Substitutions in a nanobody directed against dihydroneopterin aldolase

Target, dihydroneopterin aldolase from Methanoculleus: MITDREKAAFEAGIKLGALYHQFVGTPISRETADSVETAIEQAVSLQPCVTDVRVRLNREMMVSNRFGYSELAGRMLDAEVTTRVGTAVCRARLHLQDDYPMMEIVETHETARDTDHR

Starting nanobody, numbered sequentially along its chain: EVQLVESGGGLVQPGGSLRLSCAASDYIFRLFSMGWYRQAPGKGREFVAAIRSGGKTYYADSVKGRFTISRDNSKNTVYLQMNSLRAEDTAVYYCAAGGLNLERAAYWGQGTQVTVSS

Structure prediction before any mutation:
């Protein structure tokens, strides 16, 4: 039997996996990074099950090419996504750990049902 | 039972100030984006302000510079400071959790009336 907790975790994983790839190649700079982070957060927030999102681009990895800008790479991302399915909530994180883009569940919770009377 | 309860509404003159509070019944709301929406009689519900779990804020153009959203996760409470109030701010104000748009919010409060009148 597939539970809401499993579904919430699956949704969080899908969102992080998609996020890691969707914006690769986007021209960025330290000056525009805040705007790009906001745009990514807002795009992810439109997706089903998403109840919160945070995206941070590692400015230290932004090395200018010959044209004076950097290209977004998935390894630059430090992101957290919170998902909800029914009463189940999952928060998962994407971040670079020991040179590996780790995607992991950080926290899970079960909320009380809206109509739980007995 | 998971609940959001608004307070702080009332009658105020144009140019006045009010502070709305939204108390959440479960600490899980510290993981959610939270927001305020309003509905004037005969109109649809409209976005006012939102705050992500990490504190990043968003405002409707009509309230920027006058309204400030904040949160205190230790008290499970979200606030809306409303300054320089105008007649067009008259509405029922609703607290919402779990999304940055009306279609996505998982939980809603019952609302608190704000009336701006001479």
């Amino acid at each position: 039997m597939i539970t809401d907790r499993e579904k919430a975790a699956f949704e969080a994983g899908i969102k992080l996996g998609a996020l890691y790839h969707q914006f690769v190649g986007t021209p960025i700079s330290r000056e525009t990074a805040d705007s790009v982070e906001t745009a990514i957060e807002q795009a992810v927030s439109l997706q089903p099950c998403v109840t919160d999102v945070r995206v941070r681009l590692n400015r230290e990895m932004m090395v200018s090419n010959r044209f004076g800008y950097s290209e977004l790479a998935g390894r630059m991302l430090d992101a957290e996504v919170t998902t909800r399915v029914g009463t189940a909530v999952c928060r998962a994180r994407l971040h670079l750990q020991d040179d590996y883009p780790m995607m992991e569940i950080v926290e899970t919770h079960e909320t009380a049902r809206d109509t739980d009377h007995r | 039972e998971v609940q959001l309860v608004e307070s702080g509404g009332g009658l105020v003159q144009p140019g006045g100030s009010l502070r709305l509070s939204c108390a959440a019944s479960d600490y899980i709301f510290r993981l959610f984006s939270m927001g305020w929406y309003r509905q004037a009689p005969g109109k649809g519900r409209e976005f006012v302000a939102a705050i992500r779990s990490g504190g990043k804020t968003y405002y409707a153009d009509s309230v920027k510079g006058r309204f400030t959203i904040s949160r205190d996760n230790s008290k499970n409470t979200v606030y809306l400071q409303m300054n320089s109030l105008r007649a067009e701010d008259t509405a029922v104000y609703y607290c919402a959790a779990g999304g940055l748009n009306l279609e996505r919010a998982a939980y809603w409060g019952q609302g608190t009336q704000v009336t701006v009148s001479s």

All structures and binding effects described here were computed rather than measured, and would need to be confirmed by experiment.

1. The first design introduced Y58I in CDR2 of the starting nanobody, the initial baseline. Y58 had hydrogen-bonded to E41 on a target helix. The substitution was predicted to be neutral and was not kept. I58 only grazed target Q42, while binder K56 gained packing against E41, suggesting that the tyrosine's hydrogen bond was dispensable here.

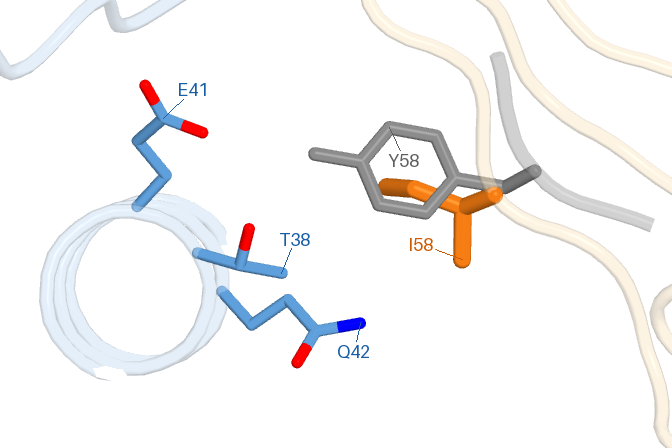
Y58I beside target T38, E41 and Q42, with the old side chain gray, the new one orange and target residues blue. Here and below, any dashes link polar atoms that lie close in one sampled model; the description keeps to bonds found in a majority of the models.

2. G98P replaced a CDR3 glycine that lightly touched target V50 and T51. It was predicted to impair binding. Proline packed against T51, but binder S33 lost its hydrogen bonds to target D52, and L31 its backbone bond to target R91. The rigid ring may have displaced CDR1.

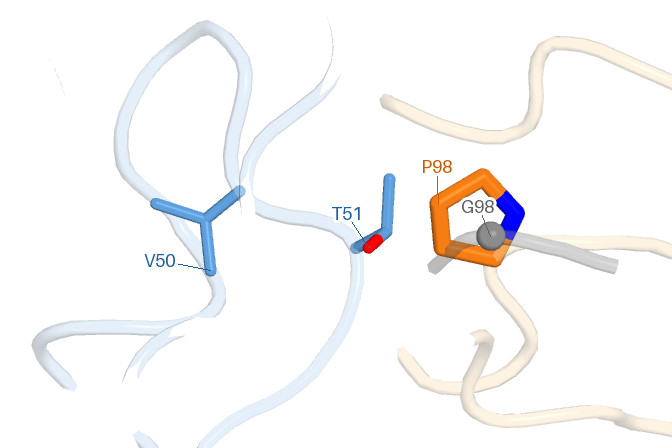
G98P beside target V50 and T51.

3. L31R altered a CDR1 leucine that packed against target R91 and E107 and bonded to R91 through its backbone. Predicted affinity decreased sharply, and no reliable complex emerged. A long, positively charged side chain may have been hard to accommodate next to R91.

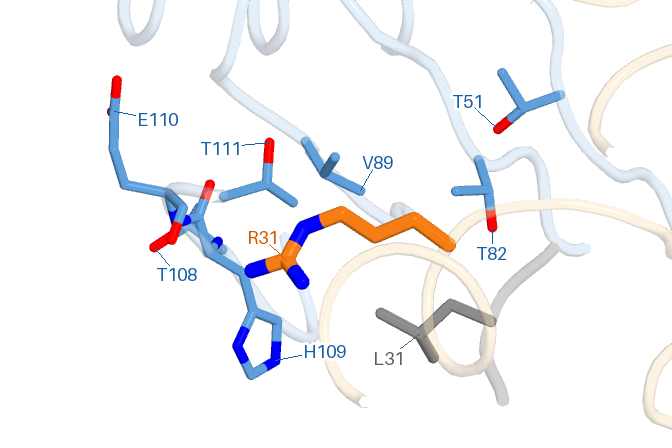
L31R laid onto the baseline pose, near target T51, T82, V89 and H109.

4. S53L changed a CDR2 serine that hydrogen-bonded to target D52 and R91. This was predicted to diminish binding greatly. The nanobody could not be placed with confidence, plausibly because leucine brought bulk and no hydroxyl to a polar site between charged residues.

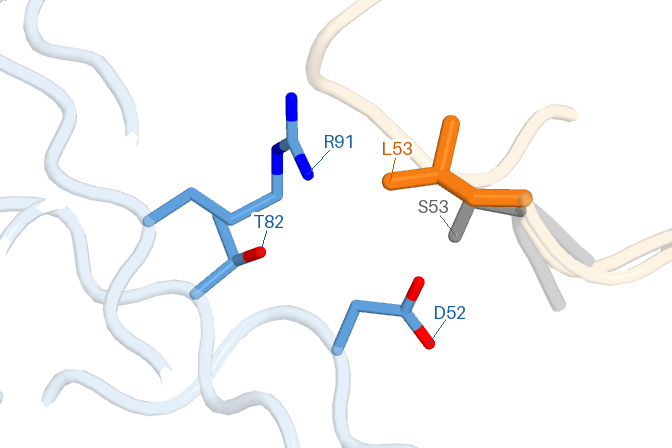
S53L with target D52, T82 and R91.

5. This design combined R52N in CDR2 with L100F in CDR3. R52 had formed a salt bridge with target E41, hydrogen-bonded to S45 and packed against V53, whereas L100 had only brushed S45. The predicted effect was positive, and the design became the baseline. N52 bonded to the backbone of target V53, and F100 packed against Q42 and S45 on the helix. Binder K56 and Y58 also gained packing on that helix. A closer fit probably outweighed the lost salt bridge, although neither substitution could be credited alone.

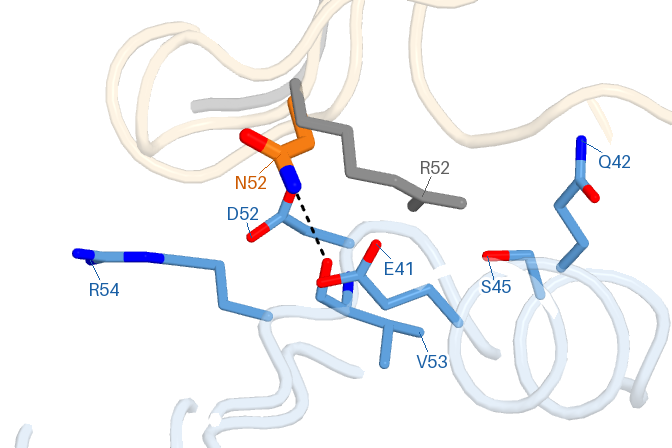
R52N among target E41, S45, D52 and V53.

6. G54N added a side chain to a CDR2 glycine in slight contact with the target's R54. The substitution was predicted to be deleterious. Asparagine packed against that arginine, but binder L31 lost a backbone bond to target T82, and Y58 its packing on target Q42. Glycine's small size or backbone freedom may have helped the loop to settle.

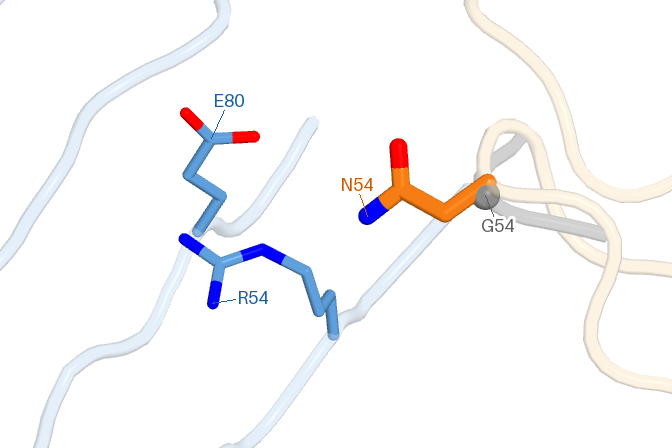
G54N beside target R54 and E80.

7. R104G and Y107L were made together in CDR3. R104 had packed against target L46 and P48 and bonded to the L46 backbone, while Y107 had packed against and hydrogen-bonded to target R84. Predicted affinity was essentially unchanged, and the baseline stood. G104 made no lasting contact and L107 merely skimmed target D114, so the original contacts appeared to contribute little.

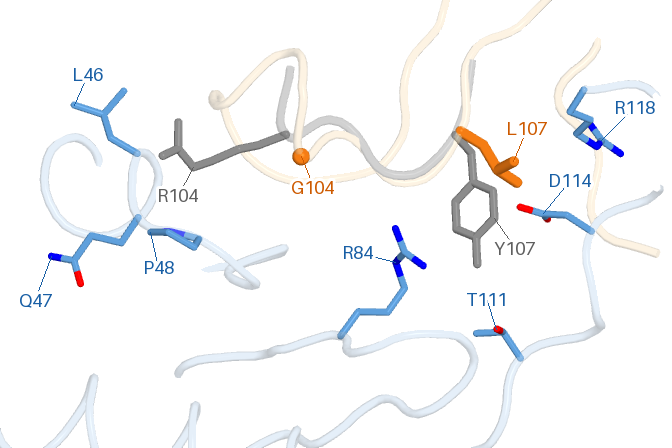
R104G and Y107L with target L46, P48, R84 and D114.

8. S33H in CDR1 was paired with N52F in CDR2. S33 had bonded backbone to backbone with target T51 and also hydrogen-bonded to D52, while binder N52 had engaged the V53 backbone. The predicted effect was strongly negative, with no dependable binding mode. Either ring, or both, could have crowded this target strand and disrupted its hydrogen bonds.

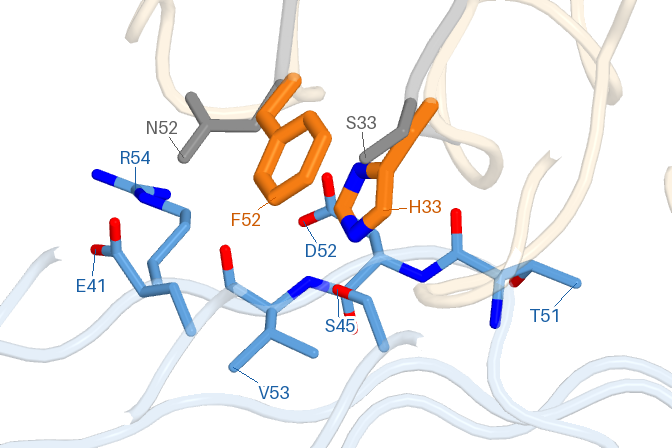
S33H and N52F laid onto the baseline pose, near target T51, D52 and V53.

9. S33N changed only the serine that bonded to target T51 and D52. It was predicted to diminish binding. Asparagine preserved the backbone bonds but lost the side-chain bond to D52, and binder L31 no longer bonded to target T82. The site seemed to need serine's short hydroxyl group specifically, since another polar residue did not suffice.

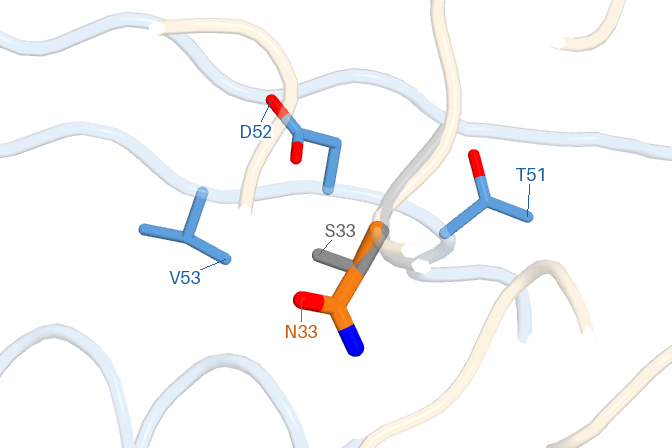
S33N beside target T51, D52 and V53.

10. K56R exchanged a CDR2 lysine that lay against the target helix, hydrogen-bonding to T38 and forming a salt bridge with E41. Predicted affinity increased, and the substitution entered the baseline. Arginine kept those interactions, added salt bridges to target D34 and E37, and bonded to the V55 backbone. Its broad guanidinium group probably spanned this acidic patch better than lysine's amine. Elsewhere, binder Y27 replaced I28 against target H109 and T111, and S53 lost its bond to target R91.

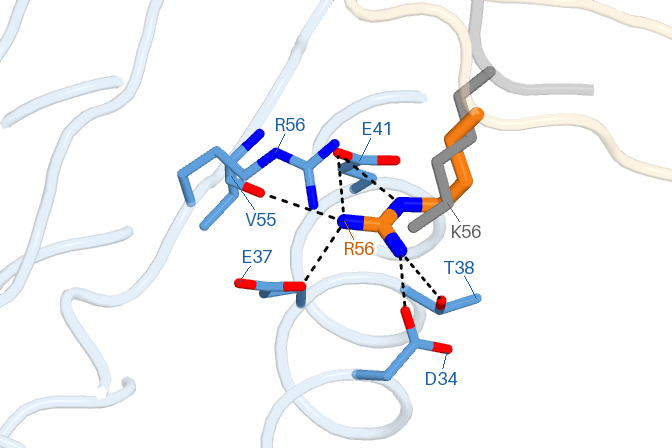
K56R with target D34, E37, T38, E41 and V55.

11. N101F and A106D both lay in CDR3, where N101 had made no stable contact and A106 had packed against target R84. The pair was predicted to be neutral and was not adopted. F101 packed against target Q42 and D106 formed a salt bridge with R84, but these favorable-looking contacts brought no evident benefit.

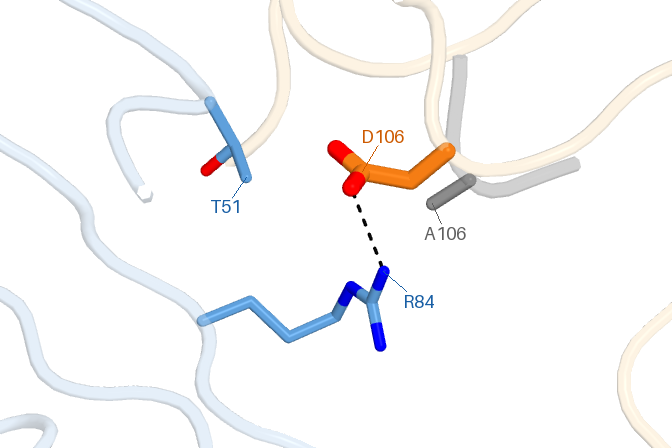
A106D beside target T51 and R84.

12. N101F and A106D were next combined with L102R and A105P. Of the original CDR3 residues at these positions, only A106 had steadily touched the target, at R84. The design was predicted to boost binding and became the baseline. R102 hydrogen-bonded to the backbone of target S45, Q47 and V50 and packed against L46. F101 lay against Q42 and S45, displacing binder F100 from S45, and D106 again paired with R84. Given design 11, the gain apparently required L102R, A105P or both. Arginine suits the free carbonyls at the end of a helix, while proline, which made no steady contact, may have stiffened the loop.

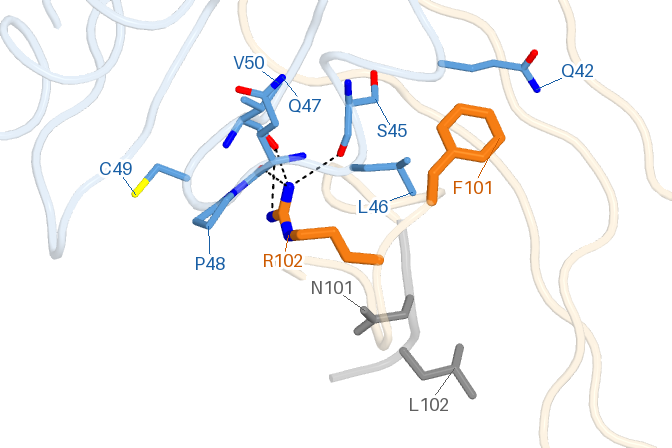
L102R and N101F near target Q42, S45, L46, Q47 and V50, with the previous binder laid onto the new pose.

13. This design carried R30S, Y58F, F101L and D106N. In CDR1, R30 had formed a salt bridge with target E107 and a backbone bond to R91. Y58 had hydrogen-bonded to target E41, F101 had packed against Q42 and S45, and D106 had paired with R84. The combination was predicted to impair binding. S30 lost contact, F58 and L101 still packed on the helix, and N106 stayed against R84 while gaining a backbone bond to target T115. The lost salt bridges were a plausible cause, but no substitution was isolated.

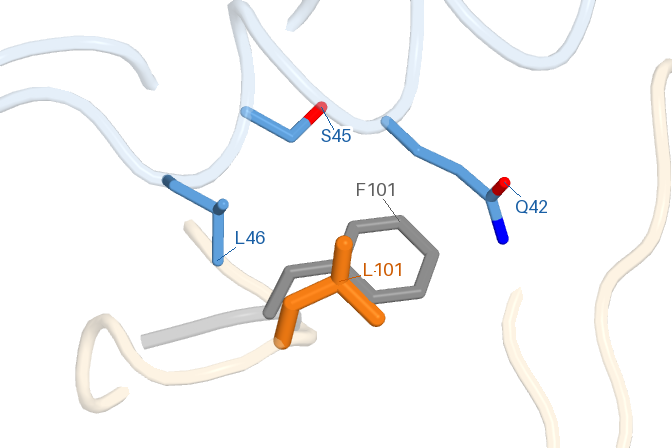
F101L beside target Q42, S45 and L46.

14. Y107S shortened a CDR3 tyrosine that by now only grazed target R84. The predicted effect was negligible, and the baseline was retained. Serine made no persistent contact, and binder D106 lost its packing on R84. As in design 7, the tyrosine seemed expendable.

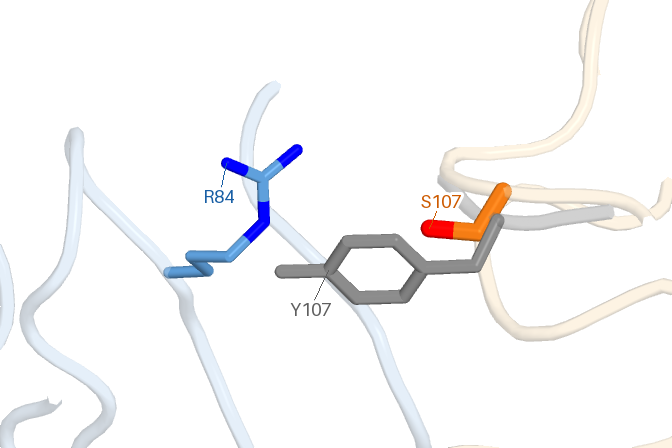
Y107S near target R84.

15. R30S was combined with N52L. Binder R30 had engaged target R91 and E107, and N52 had hydrogen-bonded to target E41 and the V53 backbone. Predicted affinity decreased markedly. S30 again lost contact, L52 packed against E41 and V53 without bonding to them, and binder L31 lost contacts with target T51 and T82. The drop exceeded that of design 13, which shared R30S, hinting that leucine left polar groups unsatisfied, although N52L was not tested alone.

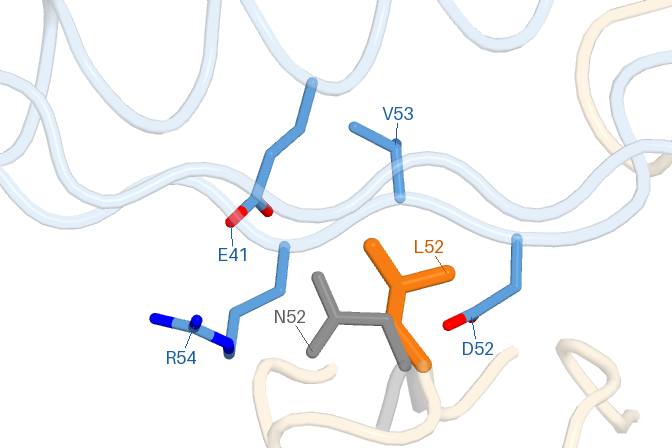
N52L beside target E41, D52, V53 and R54.

16. L31D replaced the CDR1 leucine, which now packed against target T82, V89, R91, E107 and H109 and bonded to T51 through its backbone. The predicted effect was negative. Aspartate formed a salt bridge with R91, but sat close to the like-charged E107 and gave up most of the packing. Considered with L31R, this suggested that a site flanked by opposite charges accepted neither charge well.

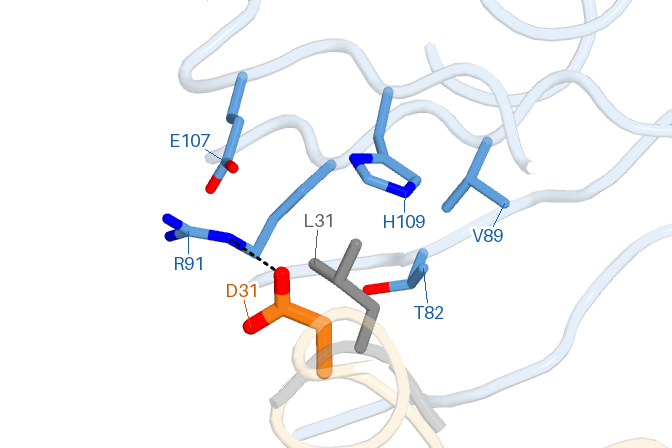
L31D among target T82, V89, R91, E107 and H109.

17. L31N placed an uncharged amide at the same site on the target's strands. It was predicted to leave binding about the same, and leucine was kept. N31 retained the backbone bond to T51 but packed only against V89, while binder E1, V2 and Y27 gained contacts that may have compensated. Charge, more than lost packing, thus seemed to explain the effect of aspartate.

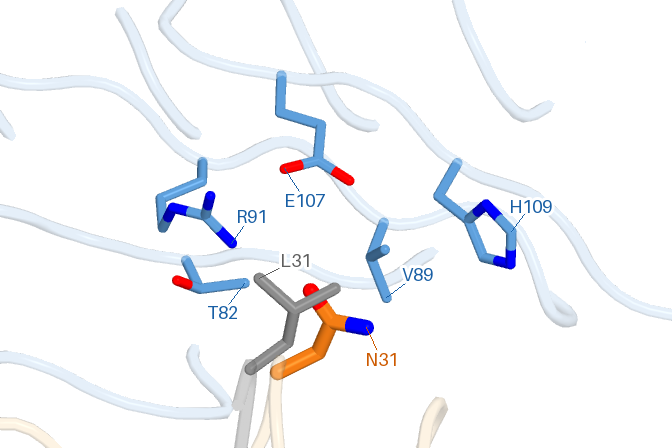
N31 from L31N, with target T82, V89, R91, E107 and H109.

18. L31F was paired with F101L, changing the leucine on the target's strands and the phenylalanine against its Q42 and S45. The design was predicted to be neutral and was not adopted. F31 reproduced the leucine's contacts, and L101 packed against target Q42 and L46. Both positions appeared to tolerate either hydrophobic residue, unless opposing effects cancelled.

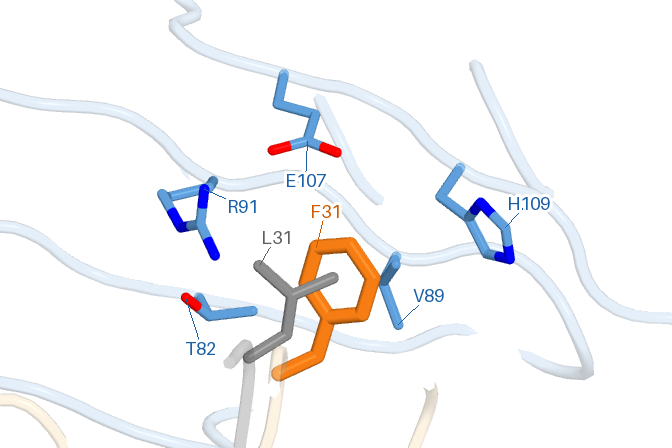
L31F against target T82, V89, R91, E107 and H109.

The best nanobody was design 12, which carried R52N, K56R, L100F, N101F, L102R, A105P and A106D. It was predicted to bind far better than the starting nanobody, with a confidently modelled interface.

Final sequence: EVQLVESGGGLVQPGGSLRLSCAASDYIFRLFSMGWYRQAPGKGREFVAAINSGGRTYYADSVKGRFTISRDNSKNTVYLQMNSLRAEDTAVYYCAAGGFFRERPDYWGQGTQVTVSS

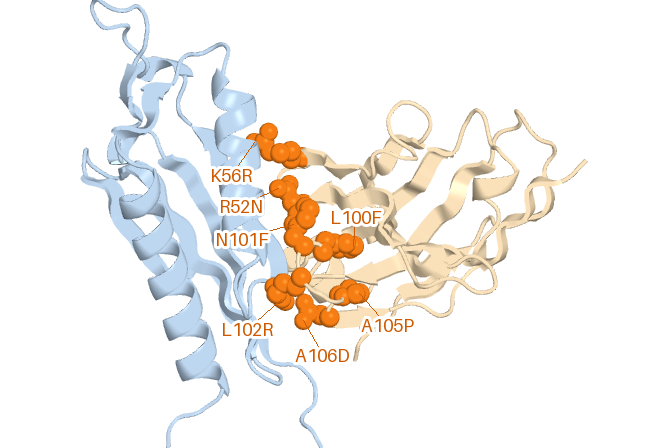
The final complex, with the target pale blue, the binder pale orange and side chains that differ from the start as orange spheres.

The predictions favored a binder that engaged both the target's helix and its neighboring strands. Arginine at binder position 56, facing target D34, E37 and E41, was the only gain traced to a single substitution. Along the strand from T51 to V53, the preference was for compact hydrogen-bonding side chains: serine at binder positions 33 and 53 and, less certainly, asparagine at 52. At the end of the helix, the favored CDR3 combined a hydrophobic residue at 101 with an arginine at 102 that reached the target backbone. Position 31 was best left uncharged, and R30 appeared worth keeping opposite target E107, although it was never changed alone. Positions 58, 104 and 107 tolerated the loss of their contacts. The predictions disfavored charge at 31, bulky or hydrophobic residues at 33, 52 and 53, and the replacements tried for G54 and G98, whose new contacts came with losses elsewhere.